The target was the ImmA/IrrE family metallo-endopeptidase from *Corynebacterium*, possibly one domain of it.

Target sequence, numbered sequentially: MTKSLHDLATLHHIHITWHTGGPKGAWLPSTRQISLRADMSDTQTLCTLAHELGHALQRHHACSDGKQERQADKWAANTLITIDEYAQAELLHDGHPGAIADELGVTRHLVEAWQSIYENQLTLRKAA

Starting nanobody, also numbered sequentially along the chain: EVQLVESGGGLVQAGGSLRLSCVASGITIGRNLMAWYRQPPGNERDWVATIKRDVSIYADSVKGRFTVSRDNAKNTLYLQMNSLEPEDTATYYCWDDKAKIWGQGTLVTVSS

A model of the two together, with the target as the first chain:
Amino acid sequence: MTKSLHDLATLHHIHITWHTGGPKGAWLPSTRQISLRADMSDTQTLCTLAHELGHALQRHHACSDGKQERQADKWAANTLITIDEYAQAELLHDGHPGAIADELGVTRHLVEAWQSIYENQLTLRKAA
Amino acid sequence: EVQLVESGGGLVQAGGSLRLSCVASGITIGRNLMAWYRQPPGNERDWVATIKRDVSIYADSVKGRFTVSRDNAKNTLYLQMNSLEPEDTATYYCWDDKAKIWGQGTLVTVSS
């Protein structure tokens, strides 16, 4: 079943707008807006919107720090990448994040975030 | 050979509906990021909708009216277009990001 990120934004009273120039995306908590740069690829647009929704749903402030950026990346990665599809792509590409990103239709940055999440999961669960 | 072939376009009155299909051959579309674009007469190609796996996003001009989906068993991407307006008149193109290919397009004409 298809899950619209626009429907999710609407459910949470988040407005999506577009801008030219500047950052790929912005979460603007004072007006509950996500603004996306208009000149991005399909992959960049999808990943950027998921990232900004990560900020919005976690109620981050406008000038996010490194922790808030990682939390937004974690949300986007969990939303756009499953462990099954990642495992298949990793096998095909020997863990190379650029090739995995192209295989999965996401940005390299998001693959690197996903890889970091997997490593943290193993750390939290402790080695057996 | 990898191909995308769109179909389902035609003439429809405003307020009507159409369902476009994009059948892929030579590639499995399963999880690929895919998109619909449209080119109105005399204008540039505009983005309409994107799907990656089961997650989708839409251009403001079509959200709430259009739905992108796919059927992996049929290797087919769909665009369900409801509440059509004359401004939706365009040639609609399917895009597969993994293969970096376009389909040949299917014409949709919405009359008032």
């Amino acid at each position: 079943m298809t899950k619209s990120l626009h429907d999710l934004a609407t459910l949470h009273h988040i407005h999506i707008t577009w801008h030219t120039g500047g950052p790929k995306g912005a979460w603007l908590p004072s007006t509950r807006q996500i603004s996306l740069r208009a000149d991005m690829s399909d992959t960049q647009t999808l990943c950027t919107l998921a990232h900004e929704l990560g900020h919005a749903l976690q109620r981050h402030h406008a000038c996010s720090d490194g922790k808030q950026e990682r939390q937004a990346d974690k949300w986007a990665a969990n939303t756009l990448i499953t462990i099954d599809e990642y495992a298949q792509a990793e096998l095909l590409h020997d863990g190379h994040p650029g090739a995995i990103a192209d295989e999965l239709g996401v940005t390299r940055h998001l693959v690197e975030a996903w890889q970091s999440i997997y490593e943290n999961q193993l750390t939290l669960r402790k080695a057996a | 050979e990898v191909q995308l072939v769109e179909s389902g376009g035609g003439l429809v009155q405003a307020g009507g509906s159409l369902r476009l299909s994009c059948v892929a051959s030579g590639i499995t579309i399963g999880r690929n990021l895919m998109a619909w674009y449209r080119q109105p007469p005399g204008n540039e190609r505009d983005w309409v909708a994107t799907i990656k796996r089961d997650v989708s996003i839409y251009a403001d001009s079509v959200k709430g009216r259009f739905t992108v989906s796919r059927d992996n068993a049929k290797n087919t991407l769909y665009l369900q277009m409801n509440s059509l307006e004359p401004e939706d008149t365009a040639t609609y193109y399917c895009w597969d990001d993994k293969a970096k290919i376009w389909g040949q397009g299917t014409l949709v004409t919405v009359s008032s």

The structures, the contacts and every change in binding described here were computed by a structure prediction model; none was measured in the lab.

### Candidate 1: p.Val55Ile

The swap p.Val55Ile, in the binder's CDR2, was predicted to boost binding, and it was carried forward. Val55 had packed against the target's Leu5 and Leu80. Ile55 kept both and also reached Thr79. A likely reason is size: isoleucine is slightly larger than valine and equally greasy, so it could cover more of this mostly nonpolar patch.

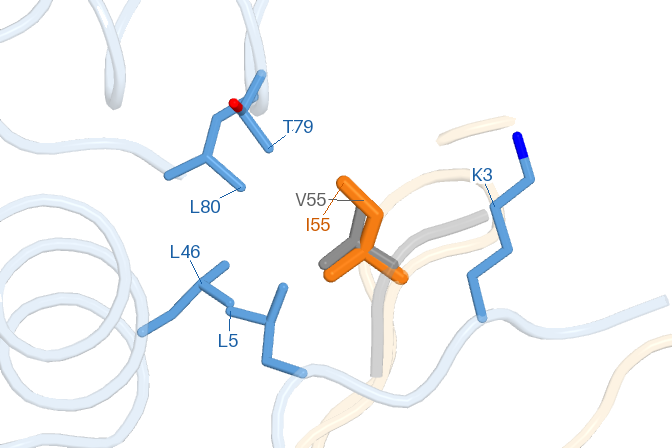
Close-up of p.Val55Ile, with the old side chain in gray, the new one in orange and the target's Lys3, Leu5, Leu46, Thr79 and Leu80 in blue. Only one of the repeated predictions is pictured each time, with dashes for its possible hydrogen bonds; the text follows the consensus of the predictions, so the two can differ.

### Candidate 2: p.Leu33Asn with p.Asp97Gly

This candidate joined p.Leu33Asn in CDR1 to p.Asp97Gly in CDR3, and its predicted affinity was far lower than the incumbent's. Leu33 had packed on the target's Thr43 and Gly105, while Asp97 sat close to Asp42, a residue of the same charge. With both swaps in place the model no longer settled on a bound arrangement, so the new contacts are unknown. Asparagine's polarity may have suited Leu33's packing role poorly, but the pair alone cannot divide the blame.

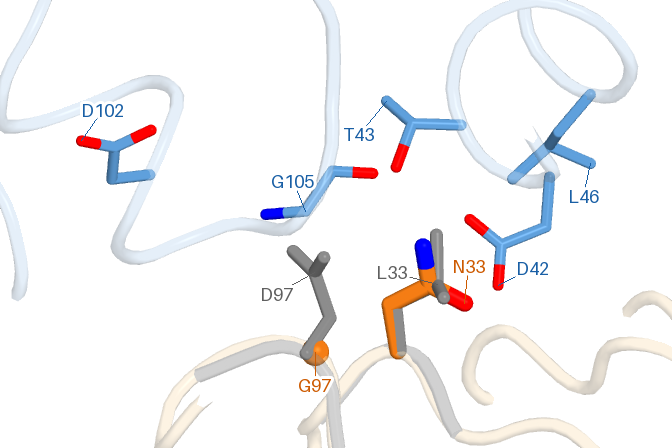
Close-up of p.Leu33Asn and p.Asp97Gly, laid onto the earlier design's pose, with the target's Asp42, Thr43, Leu46, Asp102 and Gly105.

### Candidate 3: p.Ser56Leu

With p.Ser56Leu, in CDR2, the design became much less likely to bind, by the model, and the incumbent stayed. Ser56 had paired backbone to backbone with the target's Lys3 and Leu5. Leucine has a backbone too, so the pairing was not ruled out in principle, yet no reliable placement emerged. Perhaps the bulkier, greasy side chain was poorly accommodated beside this strand-like contact.

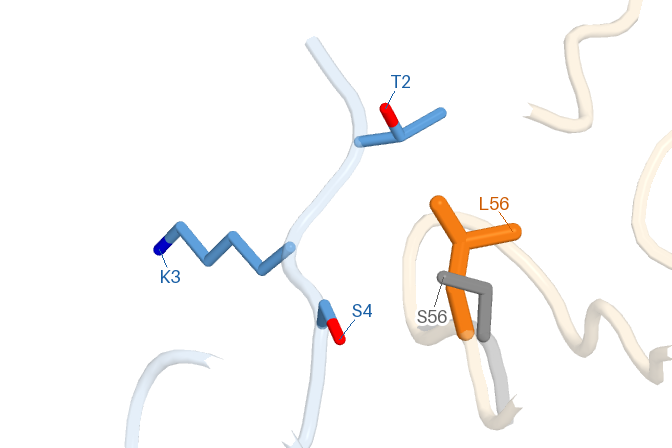
Close-up of p.Ser56Leu, with the target's Thr2, Lys3 and Ser4.

### Candidate 4: p.Arg31Asn with p.Asp97Gly

Here p.Arg31Asn in CDR1 was combined with p.Asp97Gly in CDR3, and predicted affinity decreased sharply. Arg31 had made only marginal contact with the target's Thr82 and Glu85, and Asp97 was again near the like-charged Asp42. The variant's binding mode was too uncertain to read. Losing a positive charge near Glu85 may have hurt, but the contacts do not show how much either swap contributed.

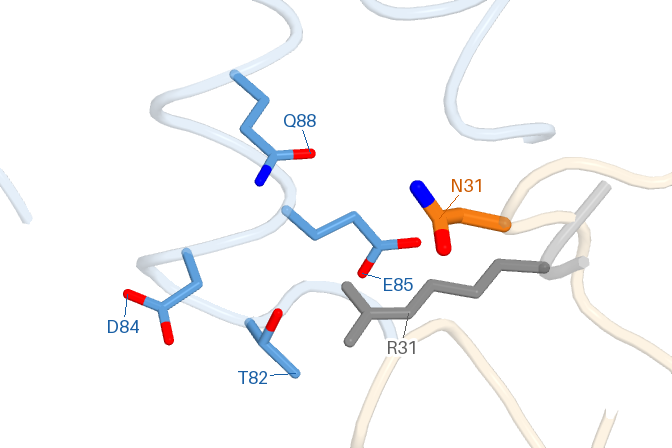
Close-up of p.Arg31Asn, with the target's Thr82, Asp84, Glu85 and Gln88.

### Candidate 5: p.Asp97Gly

Made alone, p.Asp97Gly in CDR3 was still predicted to diminish binding severely, so the incumbent was kept. In that background, this swap was enough to cause a large loss without any change at Leu33 or Arg31. The result is not obvious from the contacts: Asp97 lay near the target's Asp42, and removing one of two like charges might have been expected to help. The model gave no dependable pose for the glycine variant that could resolve the puzzle.

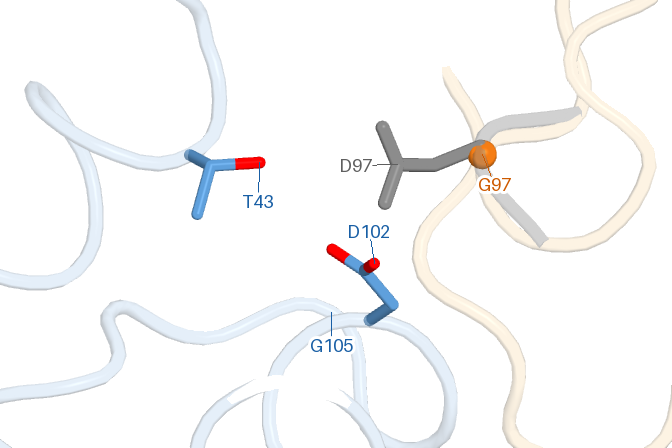
Close-up of p.Asp97Gly, laid onto the earlier design's pose, with the target's Thr43, Asp102 and Gly105.

### Candidate 6: p.Gly30Ser

The swap p.Gly30Ser, in CDR1, left predicted affinity essentially unchanged, and the incumbent remained in place. Neither Gly30 nor Ser30 held a consistent contact with the target. Adding a small polar side chain there probably mattered little because the position lay outside the working interface.

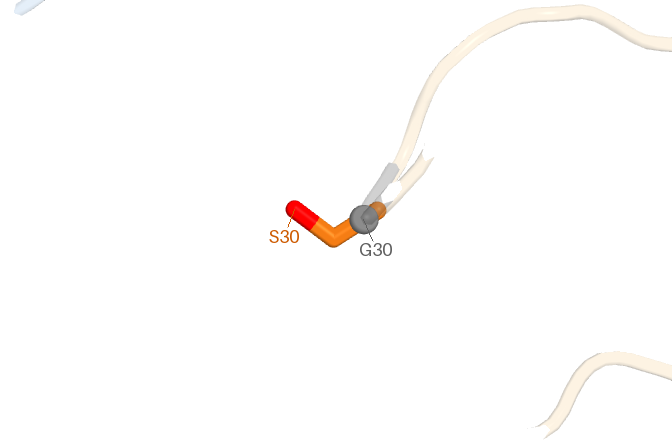
Close-up of p.Gly30Ser, where no target residue is close enough to be drawn.

### Candidate 7: p.Asp54Ala

Replacing the CDR2 aspartate through p.Asp54Ala made predicted affinity much lower, and the swap was not kept. Asp54 had held the target's Lys3 in two ways, by a backbone-to-backbone hydrogen bond and by a salt bridge from its side chain. Ala54 retained the first and lost the second. Nearby, Lys52 gained packing on Leu104, while Arg53 lost a hydrogen bond to the backbone of Leu80. The missing negative charge opposite Lys3 is the simplest explanation for the drop.

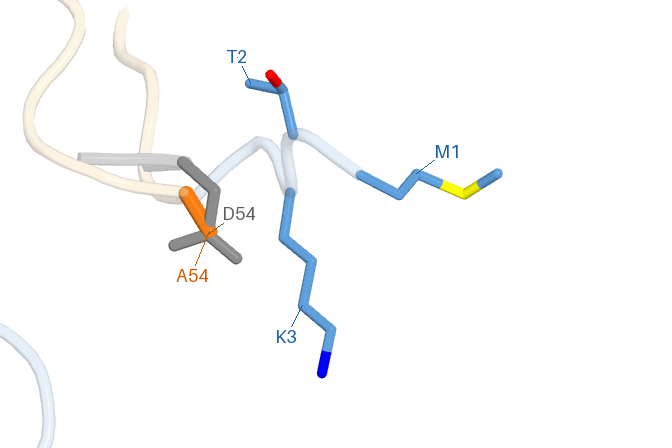
Close-up of p.Asp54Ala, with the target's Met1, Thr2 and Lys3.

### Candidate 8: p.Arg31Asn with p.Leu33Asn

Two CDR1 swaps, p.Arg31Asn and p.Leu33Asn, came together here, and the result was far less likely to bind, by the model. Arg31 had only grazed the target's Thr82 and Glu85, whereas Leu33 had packed on Thr43 and Gly105. No trustworthy arrangement replaced those contacts. The pair gave up both a positive charge and a greasy side chain, either of which could have mattered; their effects were not separated.

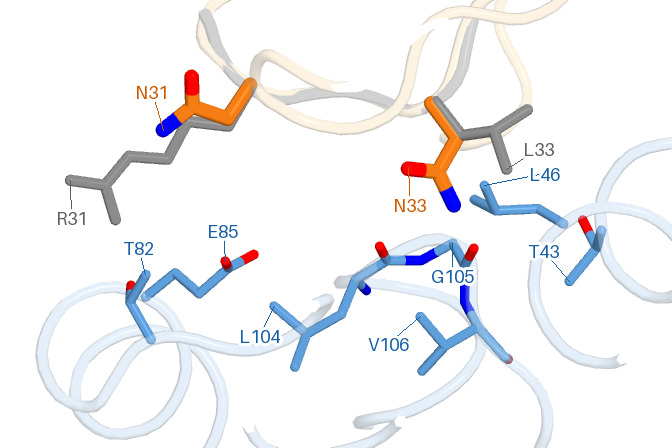
Close-up of p.Leu33Asn and p.Arg31Asn, laid onto the earlier design's pose, with the target's Thr43, Leu46, Thr82, Glu85, Leu104, Gly105 and Val106.

### Candidate 9: p.Asp54Tyr with p.Asp97Met

This candidate carried p.Asp54Tyr in CDR2 and p.Asp97Met in CDR3, and it was predicted to diminish binding by a wide margin. Before the change, Asp54 bridged to the target's Lys3 through its charge and also paired with it through the backbone; Asp97 stood near Asp42. Tyrosine could not supply the negative charge facing Lys3, a plausible part of the loss. How much methionine added is unknown, and the modelled pose was too unsure to help.

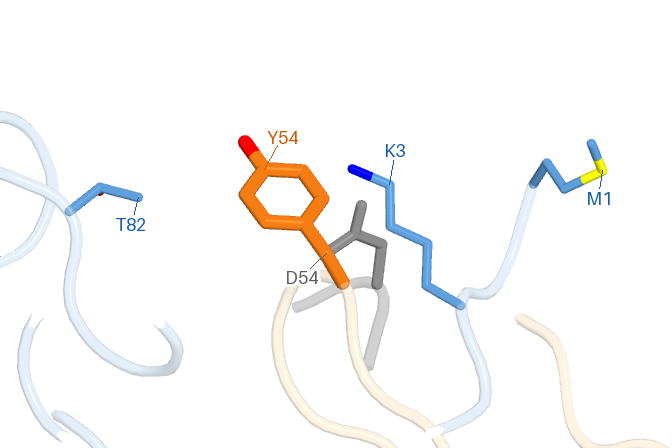
Close-up of p.Asp54Tyr, laid onto the earlier design's pose, with the target's Met1, Lys3 and Thr82.

### Candidate 10: p.Lys52Met

For p.Lys52Met, in CDR2, predicted affinity fell heavily, leaving the incumbent unchanged. Lys52 had done several jobs at once: it packed on the target's Leu46 and Val106, formed a salt bridge with Glu85, and used its side chain to hydrogen-bond to the backbone of Leu80 and Leu104. Methionine is long and greasy enough to pack, but it has no charge to offer Glu85. That shortfall probably explains much of the decline, although the variant's own contacts could not be read.

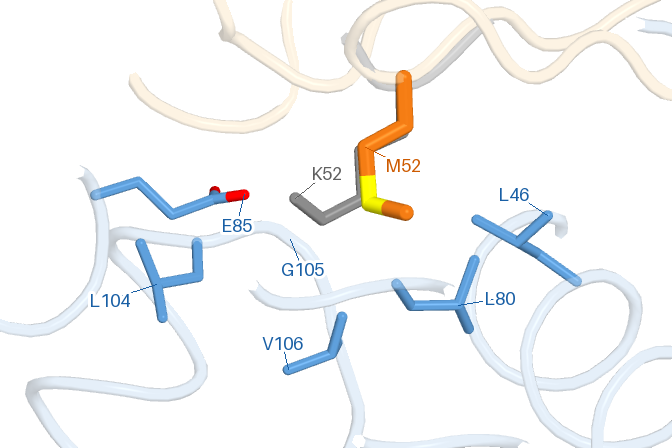
Close-up of p.Lys52Met, laid onto the earlier design's pose, with the target's Leu46, Leu80, Glu85, Leu104, Gly105 and Val106.

### Candidate 11: p.Asp54Arg

The charge-reversing swap p.Asp54Arg, in CDR2, gave a design with far lower predicted affinity, and it was set aside. Asp54's salt bridge and backbone pairing had both involved the target's Lys3. Arginine would have put a positive charge near that positive lysine, so repulsion is a reasonable inference. The model did not commit to a pose that could confirm it.

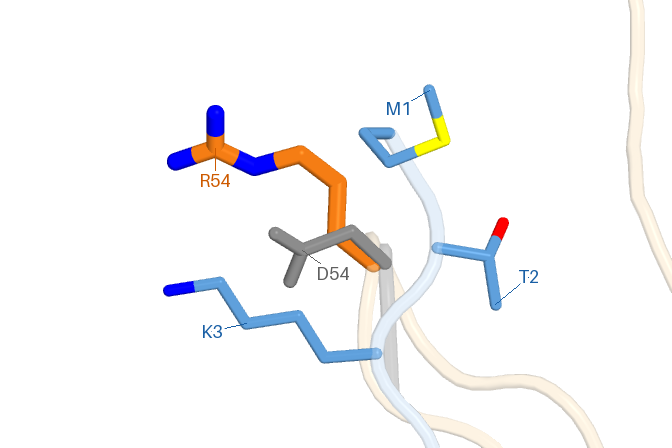
Close-up of p.Asp54Arg, with the target's Met1, Thr2 and Lys3.

### Candidate 12: p.Arg53Gly with p.Asp97Gly

Pairing p.Arg53Gly in CDR2 with p.Asp97Gly in CDR3 increased predicted affinity, and both swaps were carried forward. The contacts do not explain why. Arg53 had hydrogen-bonded to the backbone of the target's Thr79 and Leu80, packed on Thr82 and bridged to Glu85; Gly53 kept none of this. Gly97 likewise made no lasting contact, though it removed a negative charge from near Asp42. Lys52 also lost its hydrogen bond to Leu80's backbone and its packing on Val106. Since p.Asp97Gly alone had done badly in the earlier background, the gain belongs to the combination.

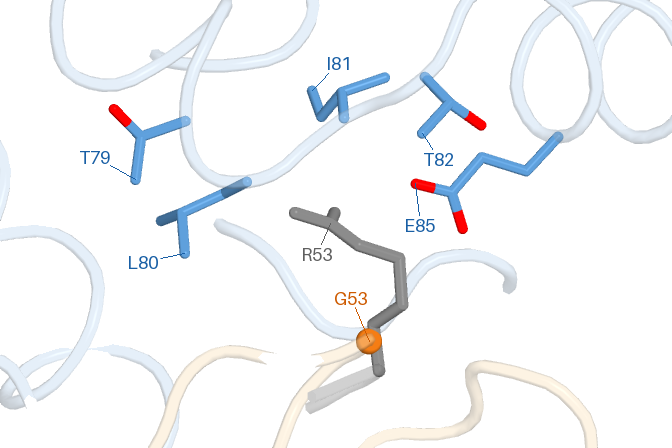
Close-up of p.Arg53Gly, with the target's Thr79, Leu80, Ile81, Thr82 and Glu85.

### Candidate 13: p.Thr50Tyr with p.Ile55Ala

With p.Thr50Tyr and p.Ile55Ala, both in CDR2, the candidate was much less likely to bind, by the model. Thr50 had packed on the target's Asp42, and Ile55 on Lys3, Leu5, Thr79 and Leu80. One swap added bulk and the other removed it. Alanine's small side chain would be expected to cover less of the Leu5 and Leu80 patch, but tyrosine's share of the loss is unresolved, as was the pose.

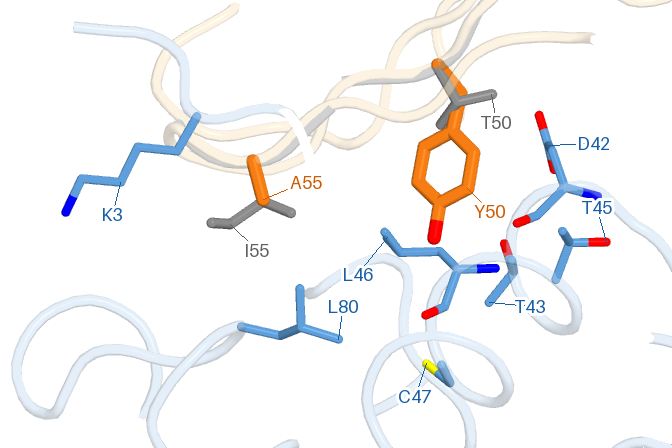
Close-up of p.Ile55Ala and p.Thr50Tyr, laid onto the earlier design's pose, with the target's Lys3, Asp42, Thr43, Thr45, Leu46, Cys47 and Leu80.

### Candidate 14: p.Trp95Arg

The CDR3 swap p.Trp95Arg was predicted to boost binding, and it became part of the incumbent. Trp95 had only brushed the target's Asp42, and Arg95 did no more than that. The contact list therefore offers little explanation. Trading a neutral aromatic side chain for a positive one near an acidic residue may have helped through charge, but no salt bridge was modelled.

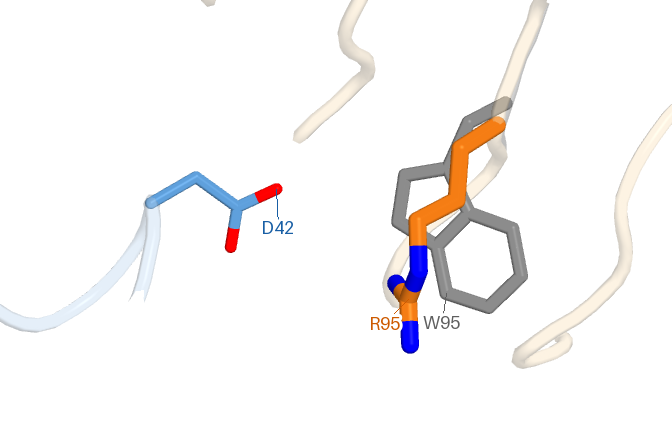
Close-up of p.Trp95Arg, with the target's Asp42.

### Candidate 15: p.Lys52Arg with p.Ser56Arg

This candidate placed two arginines in CDR2, through p.Lys52Arg and p.Ser56Arg, and its predicted affinity was drastically lower. Lys52 had packed on the target's Leu46 and Leu104, bridged to Glu85 and hydrogen-bonded to Leu104's backbone. Ser56 had paired through its backbone with Lys3 and Leu5. Arg52 kept the positive charge, so charge loss there cannot be the reason; the added bulk, or a new positive charge near Lys3, may be. Without a firm pose, the two swaps cannot be told apart.

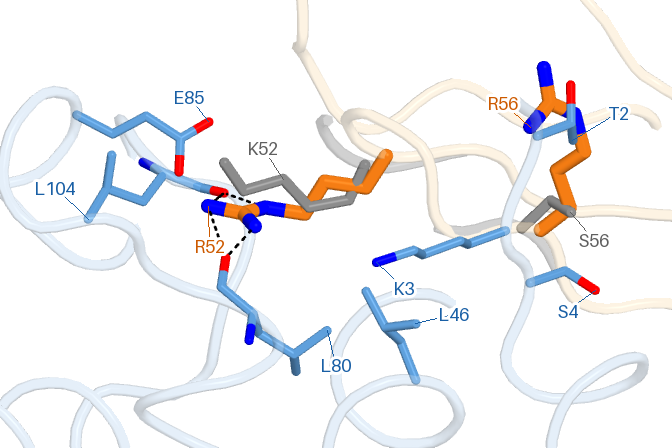
Close-up of p.Lys52Arg and p.Ser56Arg, with the target's Thr2, Lys3, Ser4, Leu46, Leu80, Glu85 and Leu104.

### Candidate 16: p.Ile55Lys with p.Ile57Asn

Swapping two CDR2 isoleucines, by p.Ile55Lys and p.Ile57Asn, was predicted to diminish binding greatly. Ile55 had packed on the target's Leu5, Thr79 and Leu80, and Ile57 on Leu5, Thr45 and Leu46. Both replacements were polar, a poor match for a surface rich in leucine. That probably accounts for the fall, though the model lost its grip on the pose and the swaps were not tested separately.

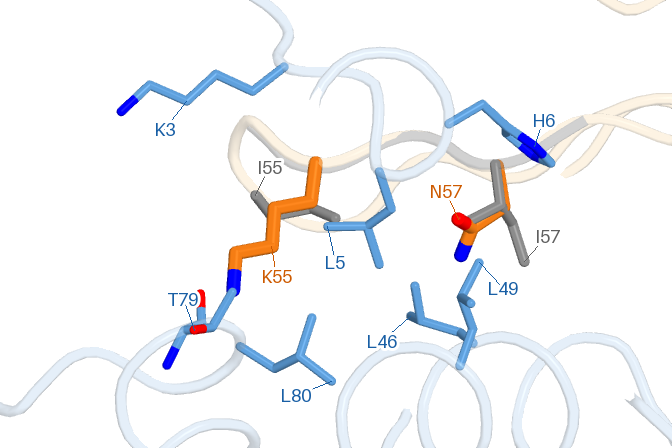
Close-up of p.Ile57Asn and p.Ile55Lys, laid onto the earlier design's pose, with the target's Lys3, Leu5, His6, Leu46, Leu49, Thr79 and Leu80.

### Candidate 17: p.Leu33Phe

The swap p.Leu33Phe, in CDR1, lowered predicted affinity plainly, though not drastically, and the incumbent held. Leu33 had packed on the target's Thr43 and Gly105; Phe33 kept only Gly105. Thr50 gained a hydrogen bond to Asp42 and Lys52 gained packing on Val106, but Arg31 lost packing on Glu85 and Trp47 lost it on Trp18. The larger aromatic ring may have fitted less well than leucine, disturbing its neighbors.

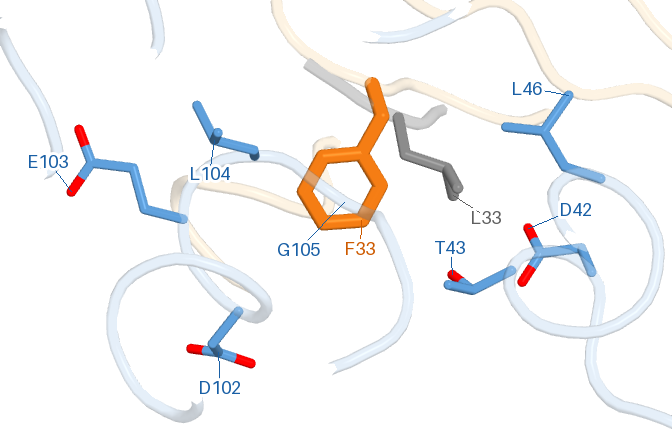
Close-up of p.Leu33Phe, with the target's Asp42, Thr43, Leu46, Asp102, Glu103, Leu104 and Gly105.

### Candidate 18: p.Ile57Phe

For p.Ile57Phe, in CDR2, the model predicted much weaker binding, and the swap was not adopted. Ile57 had packed on the target's Leu5, Thr45 and Leu46. Phe57 kept Thr45 and instead met His6, Ile16, Trp18, Leu36 and Leu49. Leu33 also gained packing on Asp42, and Lys52 a hydrogen bond to Leu80's backbone, while Tyr58 lost its packing on His6. More contacts did not mean a better prediction; phenylalanine's extra bulk may have cost more than it gained.

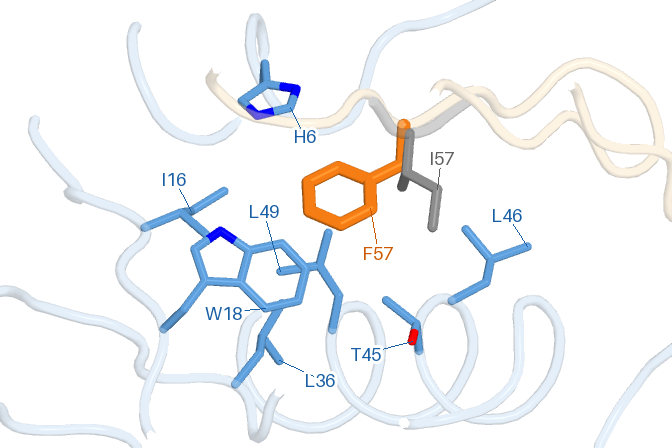
Close-up of p.Ile57Phe, with the target's His6, Ile16, Trp18, Leu36, Thr45, Leu46 and Leu49.

### The best design

The incumbent after candidate 14 remained the best overall. It combined p.Val55Ile, p.Arg53Gly, p.Asp97Gly and p.Trp95Arg, and its predicted affinity was far higher than the starting design's.

Final nanobody sequence: EVQLVESGGGLVQAGGSLRLSCVASGITIGRNLMAWYRQPPGNERDWVATIKGDISIYADSVKGRFTVSRDNAKNTLYLQMNSLEPEDTATYYCRDGKAKIWGQGTLVTVSS

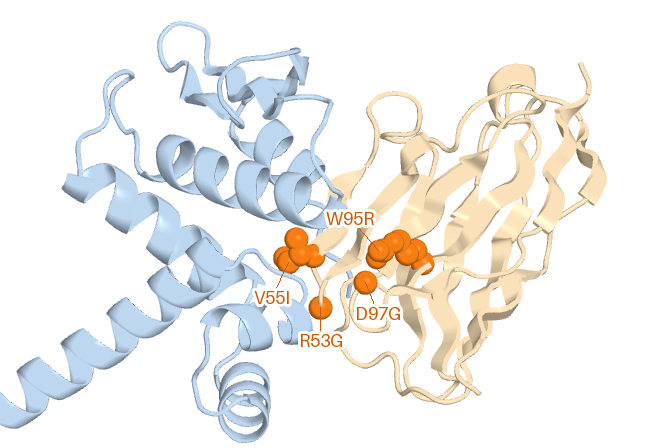
The whole final complex, with the target in pale blue, the binder in pale orange and the side chains that differ from the start as orange spheres.

### What this target wants from a binder

The predictions favored a CDR2 that carries most of the interface. Position 55 wants a mid-sized greasy side chain against the target's Leu5, Thr79 and Leu80: isoleucine beat valine, while alanine and lysine failed only in pairs. Position 57 also favors isoleucine, since phenylalanine did far worse and asparagine failed alongside another swap.

Position 54 wants a negative charge facing Lys3; alanine and arginine each did badly alone. Position 52 favors lysine, near Glu85 and the backbone of Leu104. Methionine failed there, and arginine failed in a pair, so positive charge alone may not suffice. At position 56, serine is the safe choice beside Lys3 and Leu5: leucine was costly, and arginine was tested only with another change.

In CDR1, leucine at 33 is preferred over phenylalanine, and asparagine appeared only in failed pairs. Arg31 is worth keeping for its modelled salt bridge with Glu85, though its value was never isolated. In CDR3, Lys98 and Lys100 faced Glu103 and Asp102 in the final model, and Arg95 suited the area near Asp42.

Glycine at 97 should be treated as dependent on its background: it was harmful alone and favorable with Gly53. Above all, the predictions advise against polar swaps in the greasy CDR2 patch, positive charge beside Lys3, and added bulk where isoleucine or leucine already packs.